The target is a fimbrial protein from Escherichia.

Target sequence: MLSKKNAIIPTTGISEYAFWCIIELCSVRSDKVIKALYEYMVLKHSRNVSCNNNGVSNGYFGCCLAKVEHVIRIVEELLSHHNGAAKKEDLAVIEK

Starting antibody Fv, numbered sequentially along each chain: VH: EVQLVESGGGLVKPGGSLKLSCAASGFSFDIYYMSWVRQTPEKRLEWVAMINGYSKTTYYPDSVKGRFTISRDNAKNTLYLQMSSLRSEDTAMYYCARSNGLFALGYWGQGTLVTVSA VL: DIQMTQSPASQSASLGESVTITCLASQTIYSFVAWYQQKPGKSPQLLIYAASNLADGVPSRFSGSGSGTKFSFKISSLQAEDFVSYYCQQHYESPTTFGGGTKLEIK

Here is the predicted structure of the unmutated complex.
């Protein structure tokens, strides 16, 4: 089920705060792959550069990125259903 | 292995200043939110500062805002806490801590003692 | 600020028993509570985050539960090394705040 428009969380170019909100929702725990995901999603490095810089195989990165993207899509569905106001507000509170 | 080592604590008079350092190793220091947490002689834990990985944003409770400044040098893998206008209630063990996520603190140093006494 | 009221402040128990420690938040924090262990002379160590998730390497005898304003931390089958201090923390909003602590003493 697709979310309504205007509630799209991009996979790259996200804020550092949003990145850590997403990682907290995922089961990704490896320091190397978290750093690679950070370079890809926050710093907008290419996938190849992000993997190579951190010694992460492209296949393993792909599996972890798929988990991250799945979480993002579920969060988008939830925000779309609730007008974006009621979900994980707790994930934004640290920025207050 | 994640290691955090604090230094710079000592005895200081009220109104004085100190700068604490925390040397980090064993992880990708530059991407993690880092915090200072203090433990008073009464064993209360109080969070006193946080900084993001890019050093763009700092966070403080009202009790230290304007007196304490957190900073980091990502090239040196070092976190700092500049403390000024120190008061007797600032006496505590000061811990450097790395977030396990946003505010849960997964790794702590051994602490450095700050004593503020006339 | 969100106040965390932790109880009891101290508790005695015997090896092999189970104990439960509670934290009450002054407002809803959903499930954003963490639990820490602190041995004498050492820094705190994270045991549980997000109310019920065990941190890596933490033995399964430790558990957490709760949501909203009331949270519980349980140690089953107490071992000698468990007779130390424990703290809760709300990690829902700034400033993040800690409970007053619970000292667990062997009978």
């Amino acid at each position: 089920m697709l979310s309504k428009k205007n509630a799209i969380i991009p996979t790259t170019g996200i804020s550092e705060y949003a990145f850590w909100c997403i990682i907290e929702l995922c089961s990704v725990r490896s320091d190397k792959v978290i750093k690679a995901l950070y370079e890809y999603m926050v710093l907008k490095h290419s996938r190849n550069v992000s993997c190579n810089n951190n010694g992460v195989s492209n296949g393993y990165f792909g599996c972890c990125l798929a988990k991250v993207e799945h979480v993002i899509r579920i969060v988008e569905e939830l925000l779309s259903h609730h007008n974006g106001a009621a979900k994980k507000e707790d994930l934004a509170v640290i920025e207050k | 292995e994640v290691q955090l080592v604090e230094s710079g604590g000592g005895l200081v008079k009220p109104g004085g200043s100190l700068k604490l350092s925390c040397a980090a190793s064993g992880f990708s220091f530059d991407i993690y939110y880092m915090s200072w947490v203090r433990q008073t002689p009464e064993k209360r834990l109080e969070w006193v500062a946080m900084i993001n990985g890019y050093s763009k944003t700092t966070y403080y409770p009202d009790s230290v805002k304007g007196r304490f400044t957190i900073s980091r040098d990502n090239a040196k893998n070092t976190l700092y806490l500049q403390m000024s206008s120190l008061r007797s209630e600032d006496t505590a063990m000061y811990y450097c801590a790395r977030s396990n996520g946003l505010f849960a603190l997964g790794y702590w140093g051994q602490g450095t003692l700050v004593t503020v006494s006339a | 600020d969100i106040q965390m009221t932790q109880s009891p402040a101290s508790q005695s128990a015997s090896l092999g028993e189970s104990v439960t420690i509670t934290c009450l938040a002054s407002q809803t924090i959903y499930s954003f509570v963490a639990w820490y262990q602190q041995k004498p002379g050492k820094s705190p160590q994270l045991l549980i985050y997000a109310a019920s998730n065990l941190a890596d390497g933490v033995p399964s005898r430790f558990s957490g539960s709760g949501s909203g304003t009331k949270f519980s931390f349980k140690i089953s089958s107490l071992q000698a090394e468990d007779f130390v201090s424990y703290y809760c923390q709300q990690h829902y909003e700034s400033p993040t705040t800690f409970g007053g602590g619970t000292k667990l003493e062997i009978k």

All structures and binding outcomes here are in silico predictions, not measurements.

## Mutant 1

Heavy Tyr54, in CDR-H2, rests against target Tyr38 and Leu43, while light Phe32, in CDR-L1, has no lasting contact. Do heavy Tyr54His and light Phe32Val make the starting binder stickier?

Prediction: Yes, stickier, and this becomes the working design. Heavy His54 keeps the packing and adds hydrogen bonds to target Tyr38 and, through the backbone, Glu16. Light Val32 makes no contact, so the compact, polar histidine is the likelier cause, though it is not tested alone.

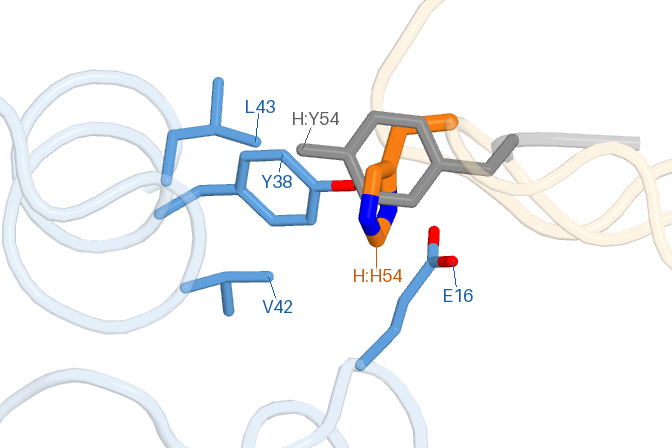
Heavy Tyr54His near target Glu16, Tyr38 and Leu43, with the old side chain gray, the new one orange and target residues blue. Throughout, dashed lines are the polar contacts of just the one model drawn; the description keeps to bonds found in a majority of the models.

## Mutant 2

Heavy Tyr33, in CDR-H1, lies against target Trp20. Would heavy Tyr33Gly be expected to raise or lower binding?

Prediction: Lower it, most likely. Glycine loses the contact, and CDR-H2 rearranges its bonds, with heavy Ser55 replacing heavy Asn52 at target Glu16. That apparently cannot make up for removing an aromatic ring from the tryptophan.

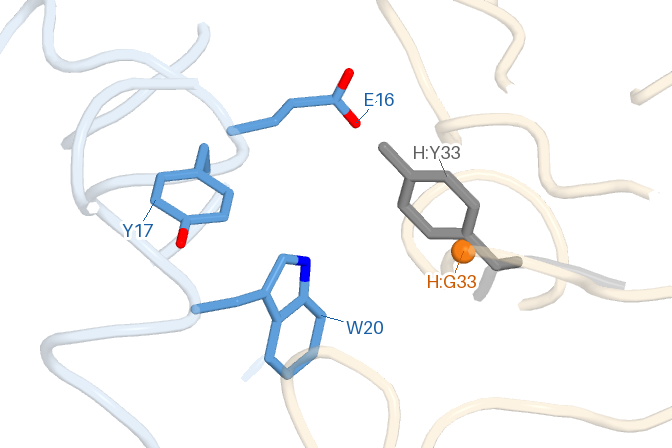
Heavy Tyr33Gly near target Glu16, Tyr17 and Trp20.

## Mutant 3

Heavy Ile31 nestles among target Trp20, Ile34, Lys35 and Tyr38, with a backbone hydrogen bond to Trp20. Heavy Gly101, in CDR-H3, only grazes target Trp20 and Glu24. Do heavy Ile31Met and Gly101Leu improve binding, or are they a liability?

Prediction: They are a major liability, and no reliable complex emerges. The longer methionine may fit the isoleucine's niche poorly, but either mutation could be responsible.

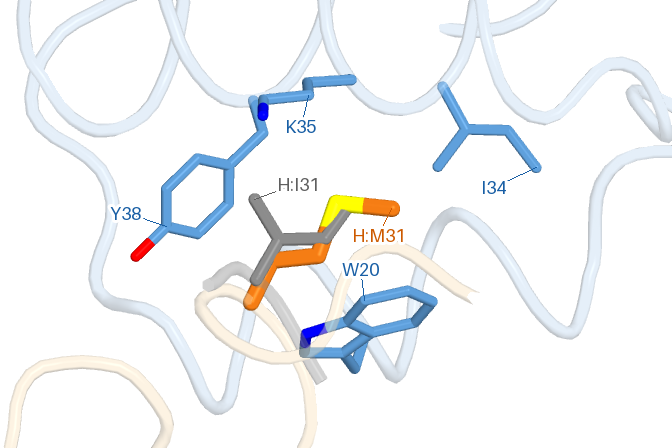
Heavy Ile31Met among target Trp20, Ile34, Lys35 and Tyr38.

## Mutant 4

Light Asp56, in CDR-L2, forms a salt bridge with target Arg29. Is light Asp56Ala an upgrade for binding?

Prediction: No, it's a sideways move, and the aspartate stays. The bridge disappears, while heavy His54 gains a backbone hydrogen bond to target Tyr38. Pairing with this loop arginine may be worth little because water competes for the charges.

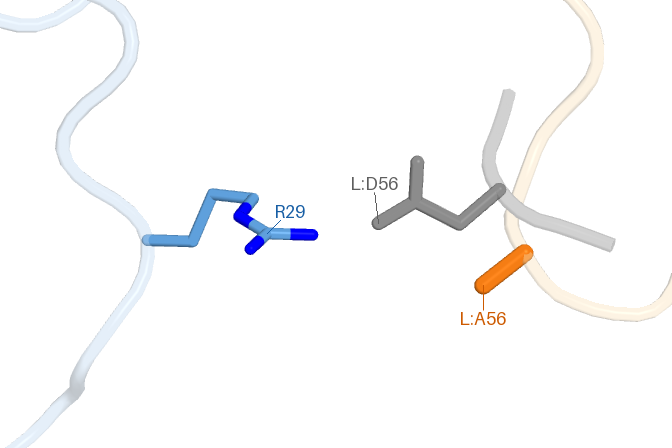
Light Asp56Ala near target Arg29.

## Mutant 5

Heavy Gly101 has no side chain and just skims target Trp20 and Glu24. How does affinity change with heavy Gly101Tyr?

Prediction: Affinity rises, and the mutation joins the working design. The tyrosine packs against target Trp20, Ile23 and Glu24 and hydrogen-bonds to the Val28 backbone. Heavy Phe103 also settles against target Tyr17. The new ring probably fills empty space along the helix, with its hydroxyl reaching the neighboring loop.

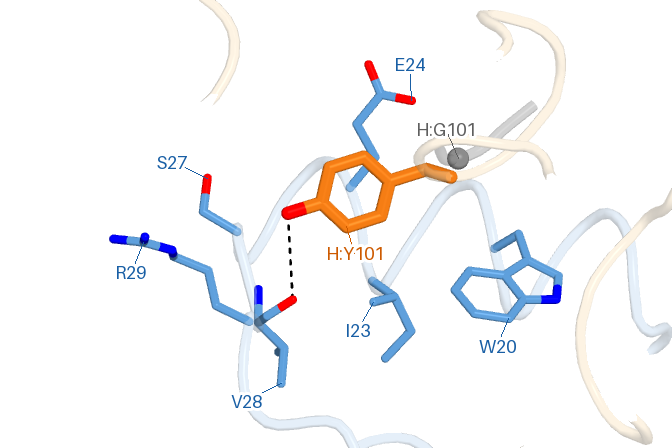
Heavy Gly101Tyr beside target Trp20, Ile23, Glu24 and Val28.

## Mutant 6

Heavy His54 touches target Glu16, Tyr38 and Leu43, and light Asp56 pairs with target Arg29. Is a mutant with heavy His54Glu and light Asp56Lys going to bind worse?

Prediction: Yes, worse. Heavy Glu54 gives up the histidine's contacts and sits near the like charge of target Glu16. Light Lys56 finds no partner, and heavy Tyr101 loses much of its grip. Since alanine was tolerated at light 56, repulsion at heavy 54 is the stronger suspect, though the lysine may contribute.

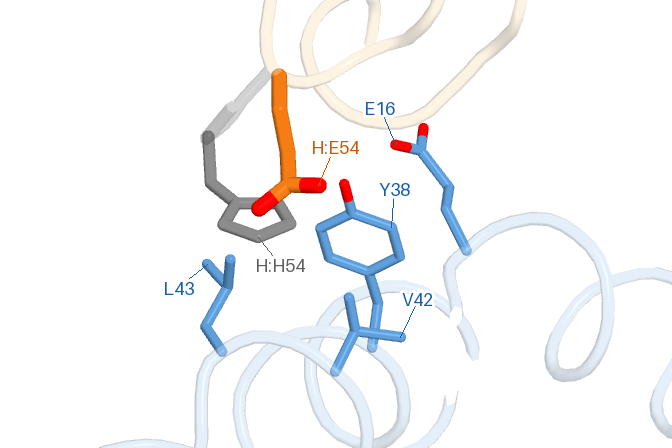
Heavy His54Glu near target Glu16, Tyr38 and Leu43.

## Mutant 7

Heavy Tyr32 leans on target Trp20 and hydrogen-bonds to Asp31, while heavy Leu102 meets target Trp20 and Cys21. Do heavy Tyr32Phe and Leu102Tyr make the binder stickier?

Prediction: No, far less sticky, with no dependable binding pose. Phenylalanine lacks the hydroxyl that suits the aspartate, and tyrosine may be too bulky for the leucine's place. The two effects cannot be separated.

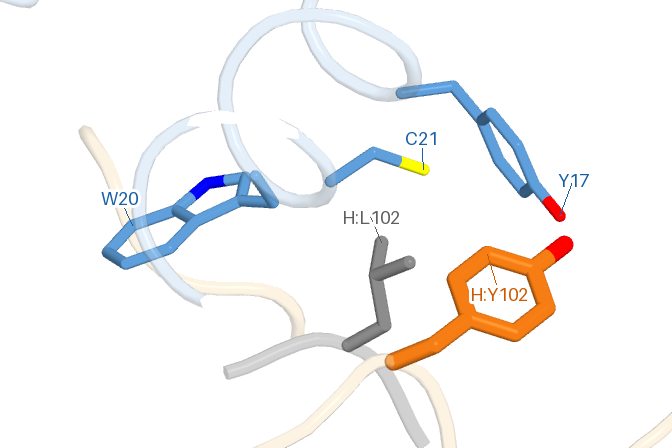
Heavy Leu102Tyr, overlaid on the earlier pose, near target Tyr17, Trp20 and Cys21.

## Mutant 8

Heavy Tyr32 spans target Trp20 and Asp31, and light Asp56 bridges to target Arg29. Would heavy Tyr32Leu with light Asp56Asn raise or lower binding?

Prediction: Lower it sharply, most likely, and the binder cannot be placed with confidence. The salt bridge was dispensable earlier, so suspicion falls on the leucine, which offers neither ring nor hydroxyl.

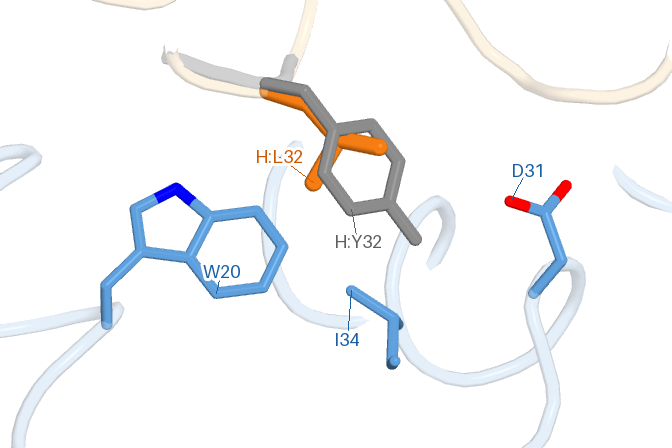
Heavy Tyr32Leu, overlaid on the earlier pose, near target Trp20, Asp31 and Ile34.

## Mutant 9

Heavy Ser28, in CDR-H1, hydrogen-bonds to target Asp31 through side chain and backbone, and touches Lys35. Does heavy Ser28Leu improve binding, or is it a liability?

Prediction: It's a severe liability. Leucine lies against the same residues, but the hydrogen bonds are gone. Nonpolar contact seems a poor substitute for a small donor beside a carboxylate.

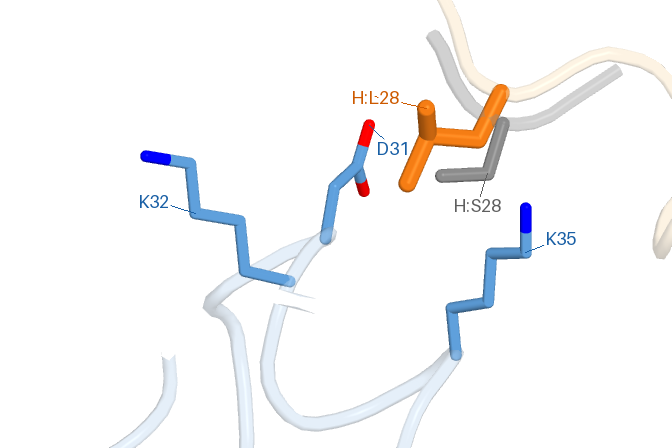
Heavy Ser28Leu near target Asp31, Lys32 and Lys35.

## Mutant 10

Heavy Ile31 sits among target Trp20, Ile34, Lys35 and Tyr38, and heavy Gly53 makes a backbone hydrogen bond to target Glu16. Are heavy Ile31Val and Gly53Arg an upgrade for binding?

Prediction: No, a steep downgrade that leaves no credible pose. Valine may underfill the niche, or arginine may find no room, however attractive the nearby glutamate.

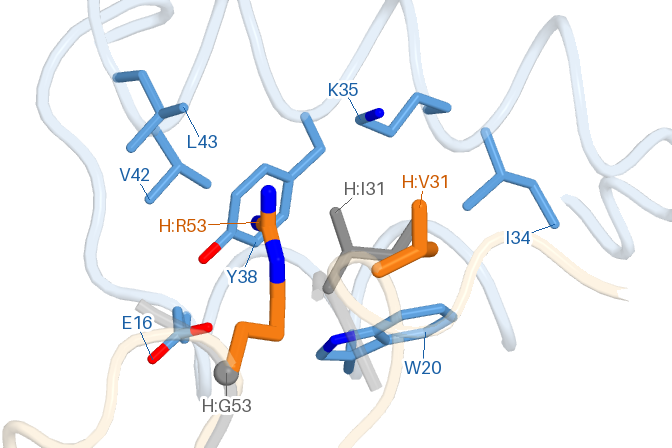
Heavy Ile31Val and Gly53Arg, overlaid on the earlier pose, near target Glu16, Trp20, Ile34, Lys35 and Tyr38.

## Mutant 11

Heavy Gly53 reaches target Glu16 through its backbone. How does affinity change with heavy Gly53Ile alone?

Prediction: Affinity falls a long way, and the binding pose becomes uncertain. This turn of CDR-H2 probably needs glycine's small size or backbone freedom, which could also explain the previous result with arginine.

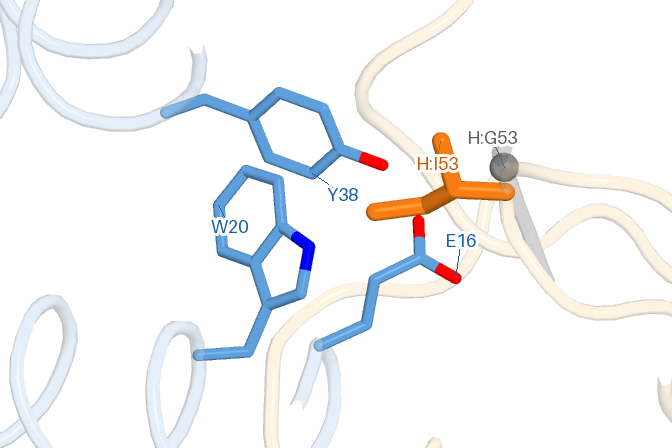
Heavy Gly53Ile, overlaid on the earlier pose, near target Glu16, Trp20 and Tyr38.

## Mutant 12

Heavy Ile31 is lodged between target Trp20 and Tyr38, while heavy Tyr101 covers target Trp20, Ile23 and Glu24 and bonds to the Val28 backbone. Will a mutant with heavy Ile31Gln and Tyr101Phe bind worse?

Prediction: Yes, much worse, without a trustworthy complex. Glutamine brings a polar amide to a largely hydrophobic niche, and phenylalanine drops the hydroxyl. The former seems more serious, since earlier designs docked with only glycine at heavy 101.

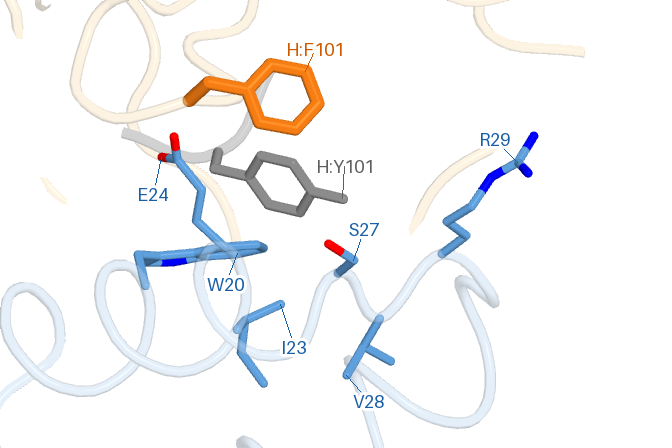
Heavy Tyr101Phe, overlaid on the earlier pose, near target Trp20, Ile23, Glu24 and Val28.

## Mutant 13

Heavy Phe27 brushes target Asp31, while heavy Tyr32 hydrogen-bonds to it and rests on Trp20. Do heavy Phe27His and Tyr32Trp make the binder stickier?

Prediction: No, less sticky. Heavy His27 grazes target Lys35, and heavy Trp32 packs against target Trp20 and Asp31 without the hydrogen bond. Heavy Arg98 gains a salt bridge to that aspartate, but heavy Ser28 and Ile31 lose their backbone bonds to the target. Either mutation may have shifted CDR-H1.

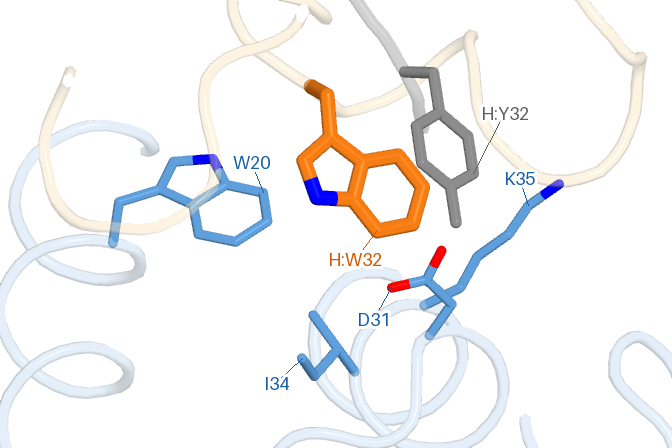
Heavy Tyr32Trp near target Trp20, Asp31, Ile34 and Lys35.

## Mutant 14

Heavy Tyr33 and Tyr101 both touch target Trp20, and the latter also meets Ile23, Glu24 and Val28. Would heavy Tyr33Phe with Tyr101Arg raise or lower binding?

Prediction: Lower it, most likely. Heavy Phe33 keeps the tryptophan contact and adds target Glu16. Heavy Arg101 forms a salt bridge with target Glu24, but abandons the tyrosine's other partners and approaches the positive Arg29. Heavy Tyr32 and His54 also lose hydrogen bonds. The arginine looks the costlier change, probably because charge cannot replace the ring's fit.

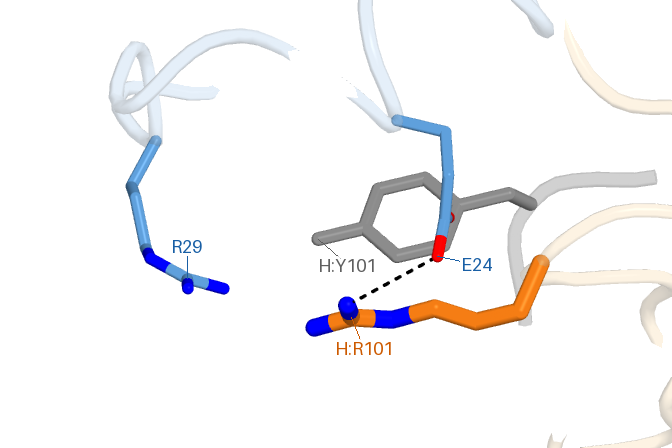
Heavy Tyr101Arg near target Glu24 and Arg29, with the old binder overlaid on the new pose.

## Mutant 15

Light Val32 has no stable contact with the target. Does light Val32Arg improve binding, or is it a liability?

Prediction: Neither; it's neutral, and the valine stays. Arginine makes a salt bridge with target Glu24, but hydrogen bonds vanish between heavy His54 and target Tyr38, and between heavy Tyr101 and target Val28. Gain and loss may cancel.

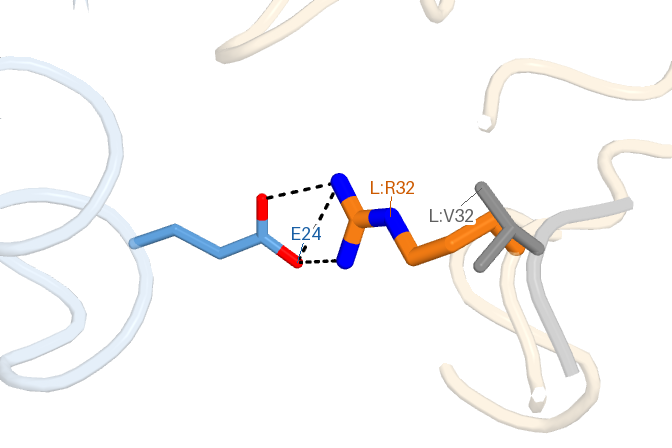
Light Val32Arg near target Glu24.

## Mutant 16

Heavy Phe103, in CDR-H3, sits against target Tyr17. Is heavy Phe103Trp an upgrade for binding?

Prediction: No, it's a downgrade. The tryptophan hardly reaches the tyrosine, perhaps because its larger ring cannot settle in the same orientation.

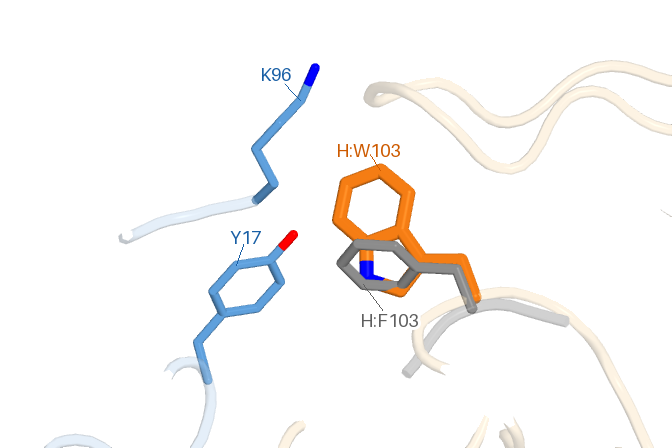
Heavy Phe103Trp near target Tyr17 and Lys96, with the old binder overlaid on the new pose.

## Mutant 17

Heavy Asn52, in CDR-H2, hydrogen-bonds to target Glu16, and light Val32 has no steady partner. How does affinity change with heavy Asn52Gly and light Val32Arg?

Prediction: Affinity rises, and both mutations enter the working design. Light Arg32 again pairs with target Glu24. Heavy Gly52 scarcely meets target Glu16, but heavy Ser55 now packs against it, while heavy His54 loses its side-chain bond to target Tyr38. The arginine alone was neutral, so the glycine appears to make the difference, by itself or in combination. It may let CDR-H2 settle more comfortably around the glutamate.

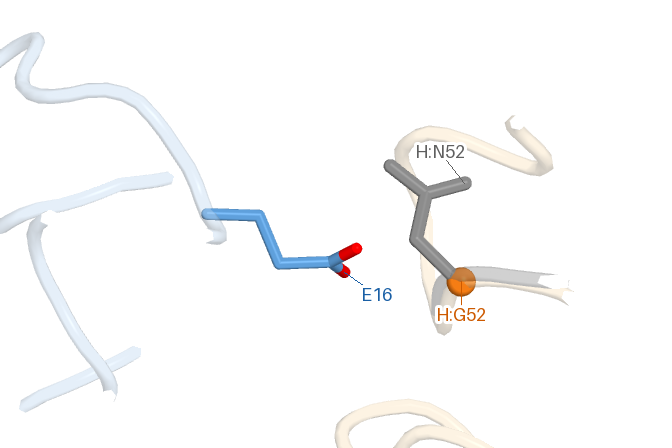
Heavy Asn52Gly near target Glu16.

## Mutant 18

Heavy Phe27 skims target Asp31, and heavy Tyr33 lies against target Glu16 and Trp20. Is a mutant with heavy Phe27Met and Tyr33Gln going to bind worse?

Prediction: Yes, far worse. The methionine remains marginal and the glutamine holds no contact. Heavy Leu102 gains target Glu24, but heavy Ser28 and Ile31 lose their backbone bonds, and heavy Tyr101 leaves target Trp20. Losing the ring at heavy 33 probably hurts, as with glycine, though the methionine may also unsettle CDR-H1.

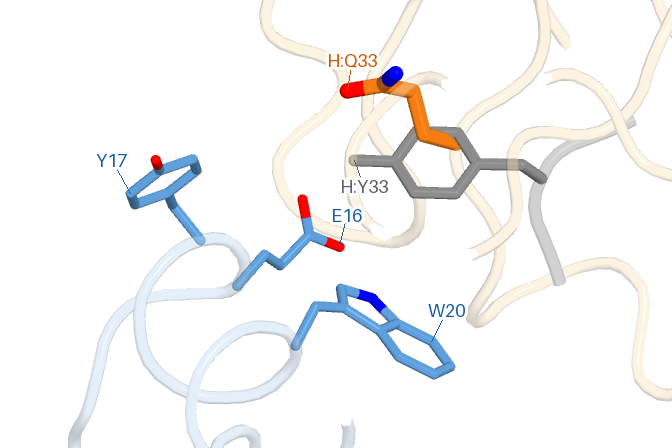
Heavy Tyr33Gln near target Glu16, Tyr17 and Trp20.

## The final design

Mutant 17 is the best overall, with a confidently modelled interface and far better predicted binding than the start. It carries heavy Asn52Gly, Tyr54His and Gly101Tyr, plus light Phe32Arg, reached by way of valine.

Final sequence: VH: EVQLVESGGGLVKPGGSLKLSCAASGFSFDIYYMSWVRQTPEKRLEWVAMIGGHSKTTYYPDSVKGRFTISRDNAKNTLYLQMSSLRSEDTAMYYCARSNYLFALGYWGQGTLVTVSA VL: DIQMTQSPASQSASLGESVTITCLASQTIYSRVAWYQQKPGKSPQLLIYAASNLADGVPSRFSGSGSGTKFSFKISSLQAEDFVSYYCQQHYESPTTFGGGTKLEIK

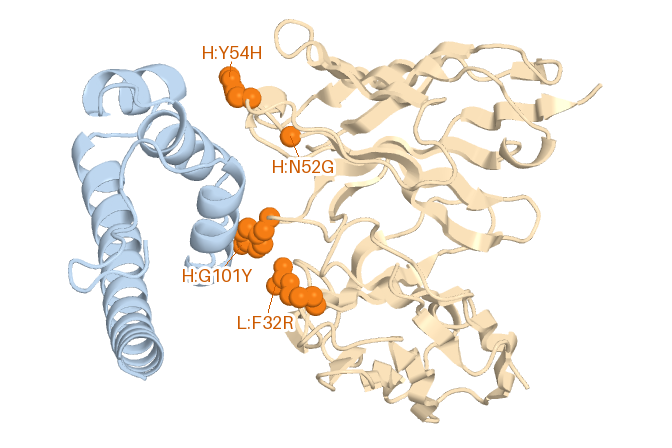
The final complex, with the target pale blue, the binder pale orange and side chains that differ from the start shown as orange spheres.

## What does this target want from a binder?

The predictions favor hydrophobic and aromatic side chains around target Trp20, supplied by heavy Ile31, Tyr32, Tyr33, Tyr101 and Leu102, with heavy Phe103 against target Tyr17. Single mutations support tyrosine at heavy 33 and 101 and phenylalanine at 103. The case for heavy 31, 32 and 102 rests on their contacts and on paired mutations.

The target's acidic residues appear to want well-placed hydrogen bonds. Heavy Ser28 and Tyr32 serve target Asp31. For target Glu16, the favored CDR-H2 has glycines at heavy 52 and 53, a histidine at 54 that also covers target Tyr38 and Leu43, and a serine at 55.

Salt bridges seem secondary: removing the one to target Arg29, or adding one to Glu24 from light 32, changes predicted binding little on its own. The one from heavy Asp30 to target Lys35 is untested.

The predictions argue against bulk at heavy 53, a nonpolar replacement for heavy Ser28, a larger ring at heavy 103 and the loss of rings around target Trp20. More tentatively, they also disfavor a negative charge beside target Glu16.